Minibinder design against a Bacilli AAA family ATPase

The starting design is a 70-residue minibinder with two helices, set against a mostly helical site on an AAA family ATPase from Bacilli.

Target: MTKKQKFIETKEYKRFAEFCDACIKYQYIGICYGQPGVGKTLSSRYYTNWDIIENQVNHRGWKDLANKTTDDILSVDKIFYTAPAEKQTRLSSDLHSINGSIDLGQKLHVLNKYEHEYSENFSDAFQDIELIIIDEIDRLKVQHLEQLRFIYDERDLAMVFIGMPGIEKKLSRYPQLYSRIGFAHEFDNLSNDETHHILEYKWQDLGVDLKLE

Starting design: SEEIYKVLTQLVMVSLFMRDVASFIKEAASDGDDDEELKELAEMYQEALEDYFELMEELAELIEEEEESQ

Here is the predicted structure of the unmutated complex.
Amino acid sequence: MTKKQKFIETKEYKRFAEFCDACIKYQYIGICYGQPGVGKTLSSRYYTNWDIIENQVNHRGWKDLANKTTDDILSVDKIFYTAPAEKQTRLSSDLHSINGSIDLGQKLHVLNKYEHEYSENFSDAFQDIELIIIDEIDRLKVQHLEQLRFIYDERDLAMVFIGMPGIEKKLSRYPQLYSRIGFAHEFDNLSNDETHHILEYKWQDLGVDLKLE
Amino acid sequence: SEEIYKVLTQLVMVSLFMRDVASFIKEAASDGDDDEELKELAEMYQEALEDYFELMEELAELIEEEEESQ
């Protein structure tokens, strides 16, 4: 990965990255919250390498896409997406389009830069998306939160929802989505202990329900 | 020839692009989305289609040139 970097990996960032790694490892939905301006979006974009990838998937034509990509596209396994303020019915098609654009960019990059190595077997070596980070989750209405739950249930991936303090309580009103939340992280707070407490709470809730026949 | 192979590679690239844009159009239409996204996708498809036919014309010319040089 090559990036003209001005980002500093703070202790806060490293704890955020550990939280995201845990969500991926357990394939859970995690929630992350903090006050405005504490670096939630910047950390999310850095963790997903999205400043580089966004430019490579946000294109208009095949020549532009084939020439704009770098080898960074070949190892993409994470998506960063900002929930829209309006026209939220596009959530599913937006995520489909982003995922398809990553796949297309990978194929065109290989054809353009490594033409003799392209084959259908080569495309099987591209990594599946393992994490979707949704920024501004507070914007979404209940029907669109349900779309995210549906995508999560259909795929082997994790999700991280980024929002304002209090989003856990808001999401608790939607039991089907809430039951899939396994981790919580408060940006600019002190410790991994809060992450562990939320995991224990979620695990007990799910374990009791699953074990009761 | 090498020039013919380059054009064929570009035809594969534009074809893959067109196939995926068609898929994006299908997904956007099934969501009942507004005309703005569909218009943008249609423009992307049309421009790629024009490129495809230009490449096909270039291919035909290159093939004729090789036949004439024999």

All structures and outcomes here are computed predictions, untested by experiment.

Binder helix 1 makes most of the contact. Its Met13, Leu16 and Phe17 cover a hydrophobic patch formed by target Trp62, Leu104, Leu108 and Leu111, while its Phe24, Glu27 and Asp31 follow the target from Gly100 to Ser93. Helix 2 adds packing against target Trp62 and salt bridges to target Arg60 and Arg90. Substitutions are always in the binder, and each step is compared with the reference, the best design so far.

Step 1. The binder with p.Leu16Phe + p.Glu40Lys + p.Glu43Ile + p.Glu47Leu is predicted to underperform the reference badly. In the reference, binder Leu16 rests on target Leu108, Glu43 and Glu47 pair with target Arg60, and Glu40 has no lasting contact. The variant cannot be placed reliably, so the cause is unresolved.

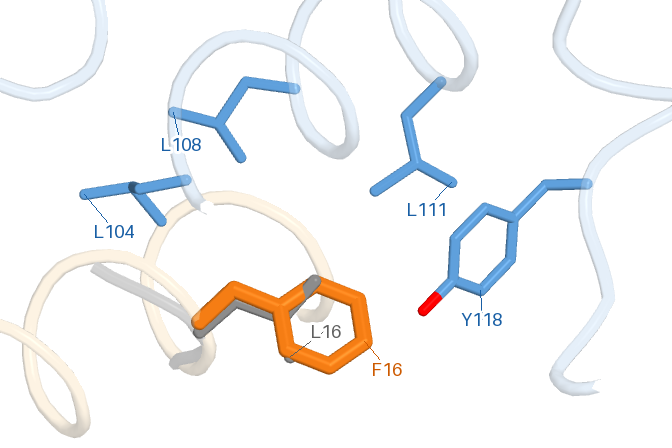
p.Leu16Phe overlaid on the reference pose near target Leu104, Leu108 and Leu111, with the old side chain gray, the new one orange and target residues blue. Only one of the repeated predictions is pictured each time, with dashes for its possible hydrogen bonds; some don't hold up in repeat predictions, and the text doesn't count them.

Step 2. For p.Glu43Lys + p.Glu47Asp, predicted binding is about unchanged, and the reference stays. Both salt bridges to target Arg60 disappear, with nothing replacing them. They appear dispensable, so their loss alone probably does not explain step 1.

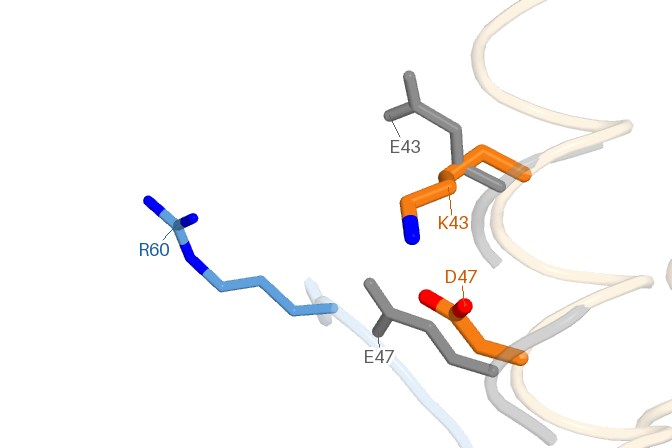
p.Glu43Lys + p.Glu47Asp beside target Arg60.

Step 3. The p.Phe24Asn mutant shows enhanced predicted binding and becomes the reference. The phenylalanine lies across target His96, Ser97 and Gly100, whereas asparagine touches only Ser97. Binder Asp20 gains packing on target Gly100 and no longer sits near the like charge of target Asp103, although binder Asp31 loses a hydrogen bond to target Ser93. A smaller polar side chain may let the helix settle better here.

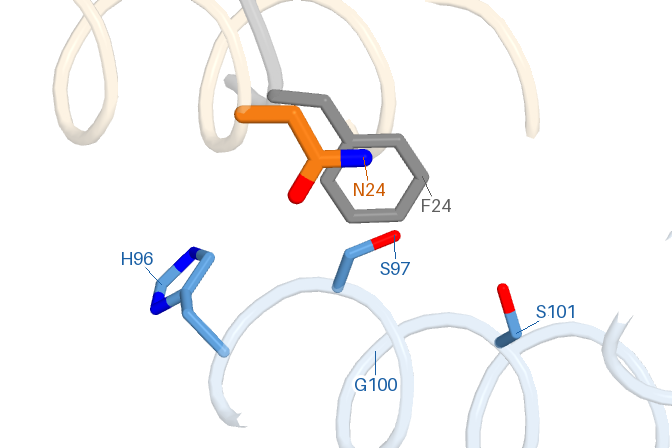
p.Phe24Asn with target His96, Ser97, Gly100 and Ser101.

Step 4. If p.Gln10Trp + p.Asp20Ile + p.Ser23Gln + p.Asp51Tyr goes ahead, the reference is expected to remain by far the better binder. Binder Gln10 and Asp51 both touch target Trp62, Asp51 with a hydrogen bond. Binder Ser23 hydrogen-bonds to target His96, and Asp20 lies on target Gly100 and Leu104. No trustworthy pose emerges for the variant. Crowding around Trp62 is plausible but not isolated.

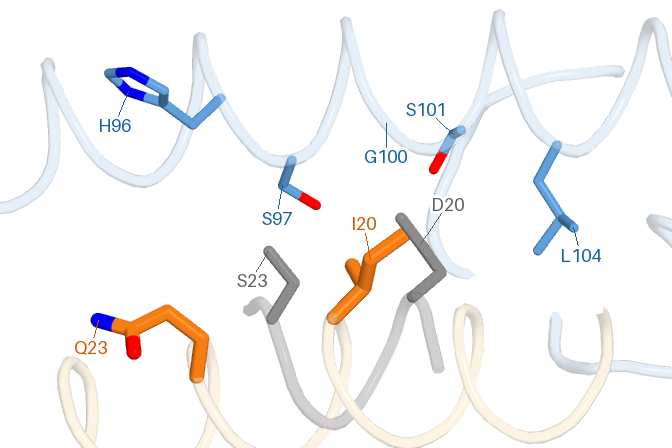
p.Asp20Ile + p.Ser23Gln with target His96, Gly100 and Leu104.

Step 5. With p.Met13Gln + p.Phe17Ala + p.Glu27Asp + p.Glu37Ser in place, the binder falls far below the reference in predicted binding. Binder Met13 and Phe17 cover target Trp62 and its neighboring leucines, Glu27 hydrogen-bonds to target Ser92, and Glu37 pairs with target Arg90. The variant's position is uncertain. Stripping hydrophobic surface from positions 13 and 17 is a likely cost, though the other substitutions may contribute.

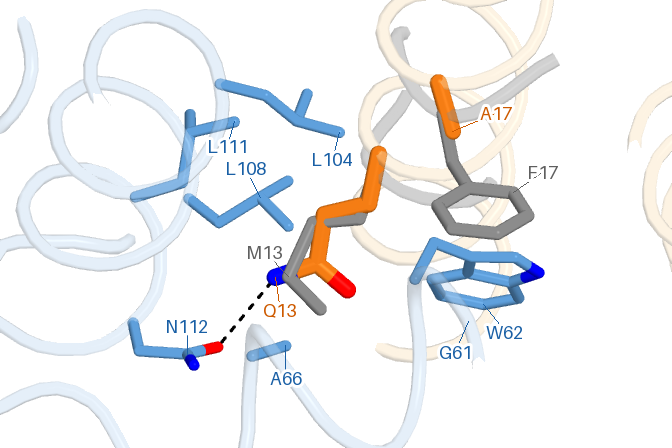
p.Met13Gln + p.Phe17Ala with target Trp62, Leu104, Leu108 and Leu111.

Step 6. When p.Tyr5Asn + p.Met13Ile + p.Phe17Leu + p.Glu27Leu is introduced, predicted binding weakens sharply, and again no dependable pose results. Positions 13 and 17 stay hydrophobic this time, hinting that shape matters too. However, the substitutions also remove the side chains that hydrogen-bond to target His116 (binder Tyr5) and Ser92 (binder Glu27).

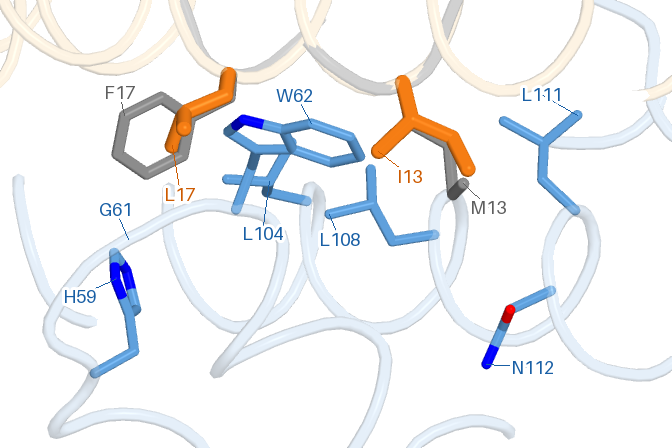
p.Met13Ile + p.Phe17Leu overlaid on the reference pose near target Trp62, Leu104 and Leu108.

Step 7. The binder with p.Tyr5Met + p.Glu27Tyr is predicted to roughly match the reference, which stays. Binder Met5 only grazes target His116, where tyrosine packed and hydrogen-bonded. Binder Tyr27 keeps the packing on target Ser93 and His96 but loses the bond to Ser92. Neither hydrogen bond looks essential, which shifts suspicion in step 6 toward positions 13 and 17.

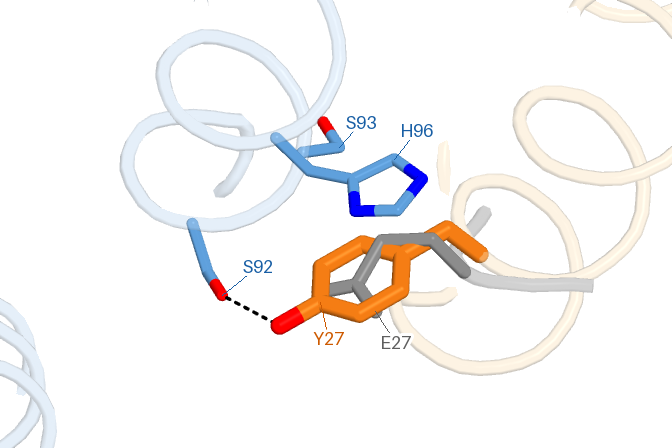
p.Glu27Tyr with target Ser92, Ser93 and His96.

Step 8. For p.Phe17Tyr + p.Asp31Asn, predicted binding improves, and both substitutions enter the reference. Binder Tyr17 keeps the ring's contacts with target His59, Gly61, Trp62 and Leu104. Binder Asn31 hydrogen-bonds to target Ser93, which the aspartate only brushed. A neutral amide that can both donate and accept bonds may suit this polar spot, but the credit cannot be divided.

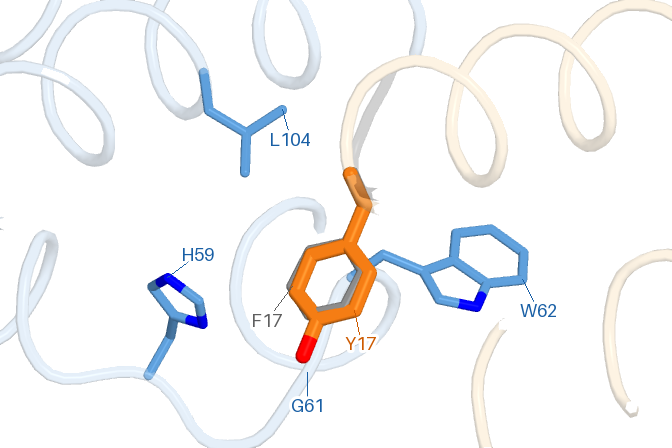
p.Phe17Tyr with target His59, Gly61, Trp62 and Leu104.

Step 9. The p.Tyr5Glu + p.Glu27Ala + p.Asp51Pro + p.Leu55Phe mutant shows diminished predicted binding. Binder position 5 leaves target His116, and Ala27 retains only target His96. Target Trp62 loses its hydrogen bond from position 51, its packing with binder Gln10 and most of its contact with position 55. That looser enclosure may be the cost, and proline could also distort helix 2.

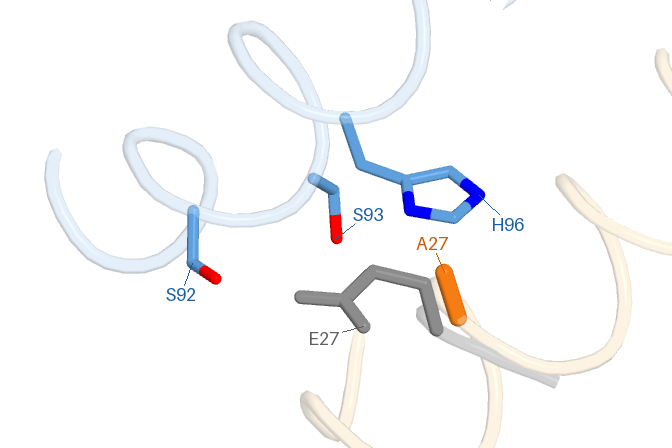
p.Glu27Ala with target Ser92, Ser93 and His96.

Step 10. If p.Gln10Phe + p.Leu16Lys + p.Tyr17Lys + p.Glu37Ile goes ahead, the reference is expected to bind far better. The variant has no reliable placement. Binder Glu37 only skims target Arg90, but Gln10, Leu16 and Tyr17 all line the hydrophobic patch. Lysines there would probably bury charge, with position 16 also facing the positive target Lys107.

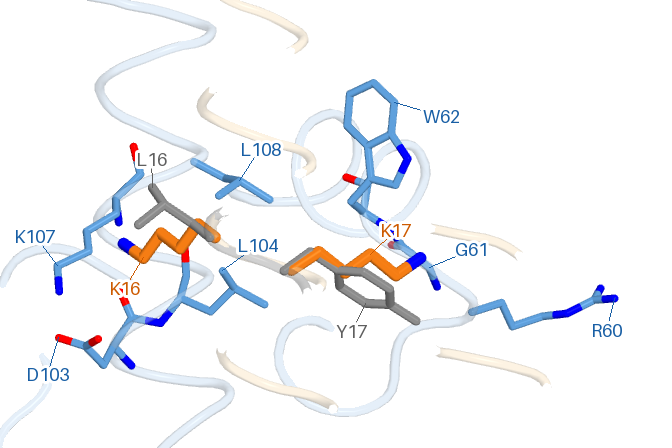
p.Leu16Lys + p.Tyr17Lys overlaid on the reference pose near target Trp62, Leu104, Lys107 and Leu108.

Step 11. With p.Lys6Arg in place, the binder is predicted to perform about like the reference, which is kept. Neither side chain holds a contact with the target, and neighboring binder Tyr5 loses its packing on target His116 at no evident cost.

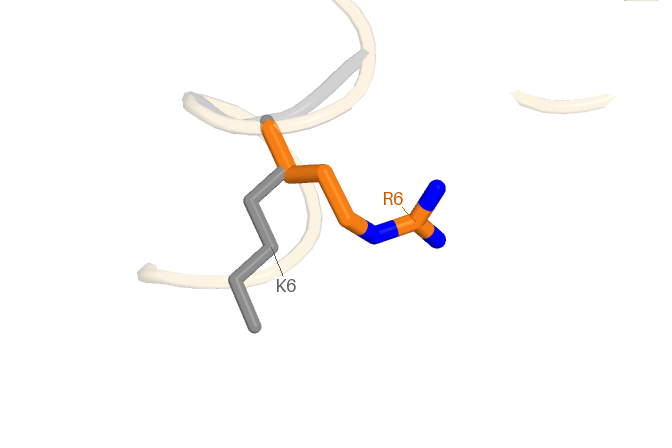
p.Lys6Arg, with no target residue close enough to draw.

Step 12. When p.Tyr17Asn + p.Asp20Leu is introduced, predicted binding weakens. Binder Asn17 still touches target Trp62 and Leu104 but no longer reaches His59 or Gly61. Binder Leu20 keeps the aspartate's packing on target Gly100 and Leu104, while binder Tyr5 and Leu16 slip off target His116 and Leu108, respectively. The missing ring is the likelier cause.

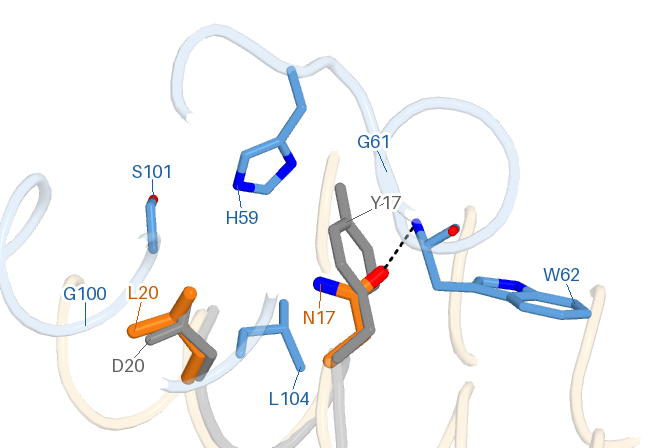
p.Tyr17Asn + p.Asp20Leu with target His59, Gly61, Trp62, Gly100 and Leu104.

Step 13. The binder with p.Lys6Arg + p.Leu8Lys + p.Glu27Phe + p.Glu37Tyr is predicted to outbind the reference and replaces it. Positions 6 and 8 make no lasting contact. Binder Phe27 lies across target Ser92, Ser93 and His96, trading a hydrogen bond for packing, and Tyr37 packs against target Arg90, a good partner for aromatic rings. Binder Asn31 gains a bond to the backbone of target Thr89, while binder Asp34 loses its salt bridge to target Lys87. The new rings may help, but neither is isolated, and a ring at 27 brought no gain in step 7.

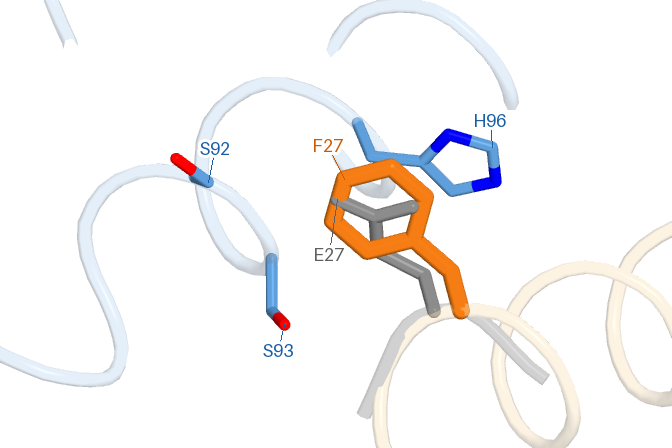
p.Glu27Phe with target Ser92, Ser93 and His96.

Step 14. For p.Asp20Leu alone, predicted binding is essentially unchanged, and the reference stays. Leucine covers the same target Gly100 and Leu104. Binder Asn24 gains a hydrogen bond to target Ser97, and binder Leu16 again leaves target Leu108. Although the background differs, this points to p.Tyr17Asn as the liability in step 12.

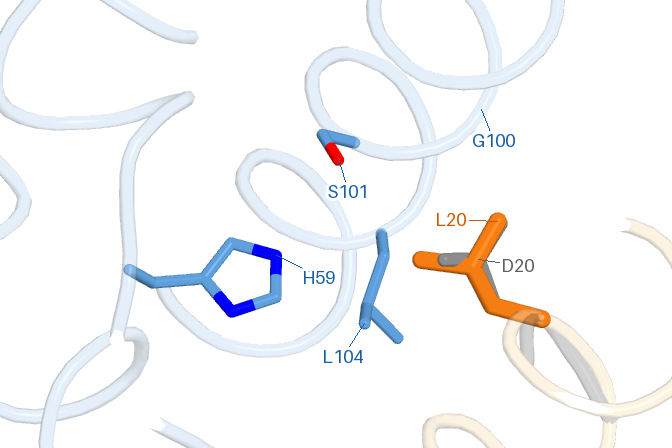
p.Asp20Leu with target Gly100, Ser101 and Leu104.

Step 15. The p.Tyr5Ile + p.Leu16Gln + p.Asn24His + p.Glu36Tyr mutant shows greatly diminished predicted binding. Binder Gln16 only brushes target Lys107 and Leu108, where leucine packed, and His24 adds target His96 to the contact with Ser97. Position 5 loses its bonds to the backbone of target Glu115 and His116, and position 36 its faint touch on target Lys87. Polarity at 16 and renewed bulk at 24 are both plausible costs.

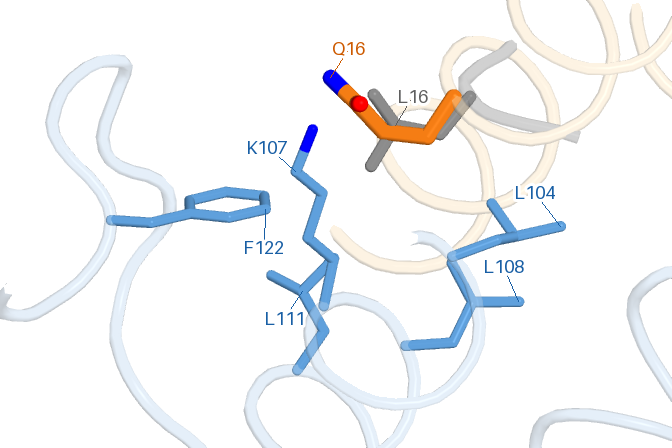
p.Leu16Gln with target Leu104, Lys107, Leu108 and Phe122.

Step 16. If p.Tyr5Gln + p.Tyr17Phe + p.Asp20His + p.Phe27Glu goes ahead, it is expected to roughly match the reference, which stays. Binder Phe17 keeps the tyrosine's contacts and adds target Arg60. Binder His20 adds packing on target Ser97 and Ser101 and a hydrogen bond to the latter, and Glu27 regains its bond to target Ser92. Binder Gln5 makes no lasting contact, and Asn31 loses its bond to target Thr89. Gains and losses may cancel.

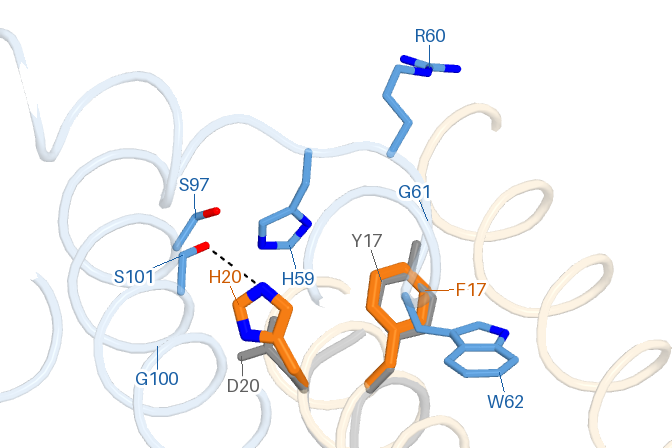
p.Tyr17Phe + p.Asp20His with target Arg60, Trp62, Ser97 and Ser101.

The best design overall comes from step 13 and carries p.Lys6Arg + p.Leu8Lys + p.Phe17Tyr + p.Phe24Asn + p.Glu27Phe + p.Asp31Asn + p.Glu37Tyr. It is predicted to bind far better than the starting design, with a confidently modelled interface.

Final design: SEEIYRVKTQLVMVSLYMRDVASNIKFAASNGDDDEYLKELAEMYQEALEDYFELMEELAELIEEEEESQ

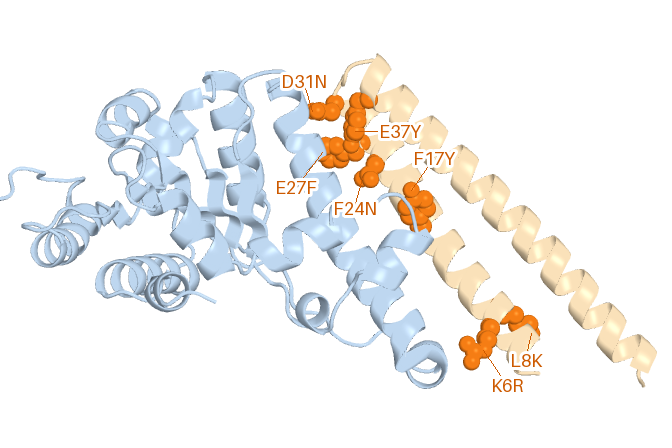
The final complex, with the target pale blue, the binder pale orange and side chains that differ from the start as orange spheres.

The predictions favor a binder that encloses target Trp62 and covers the nearby leucines, using Met13, Leu16 and a tyrosine or phenylalanine at 17, supported by Gln10, Val14, Asp51 and Leu55. Along the target's polar stretch, they prefer asparagine to phenylalanine at binder position 24. The best combination also has Asn31 bonding to target Thr89 and Ser93, Phe27 against target His96 and Tyr37 against target Arg90. Binder positions 5, 6, 20 and 27 tolerate several side chains, and the salt bridges to target Arg60 look optional. The predictions argue against losing the ring at 17, replacing Met13 or Leu16, and placing large rings at 10 or proline at 51, though each of these warnings comes from substitutions tested in groups.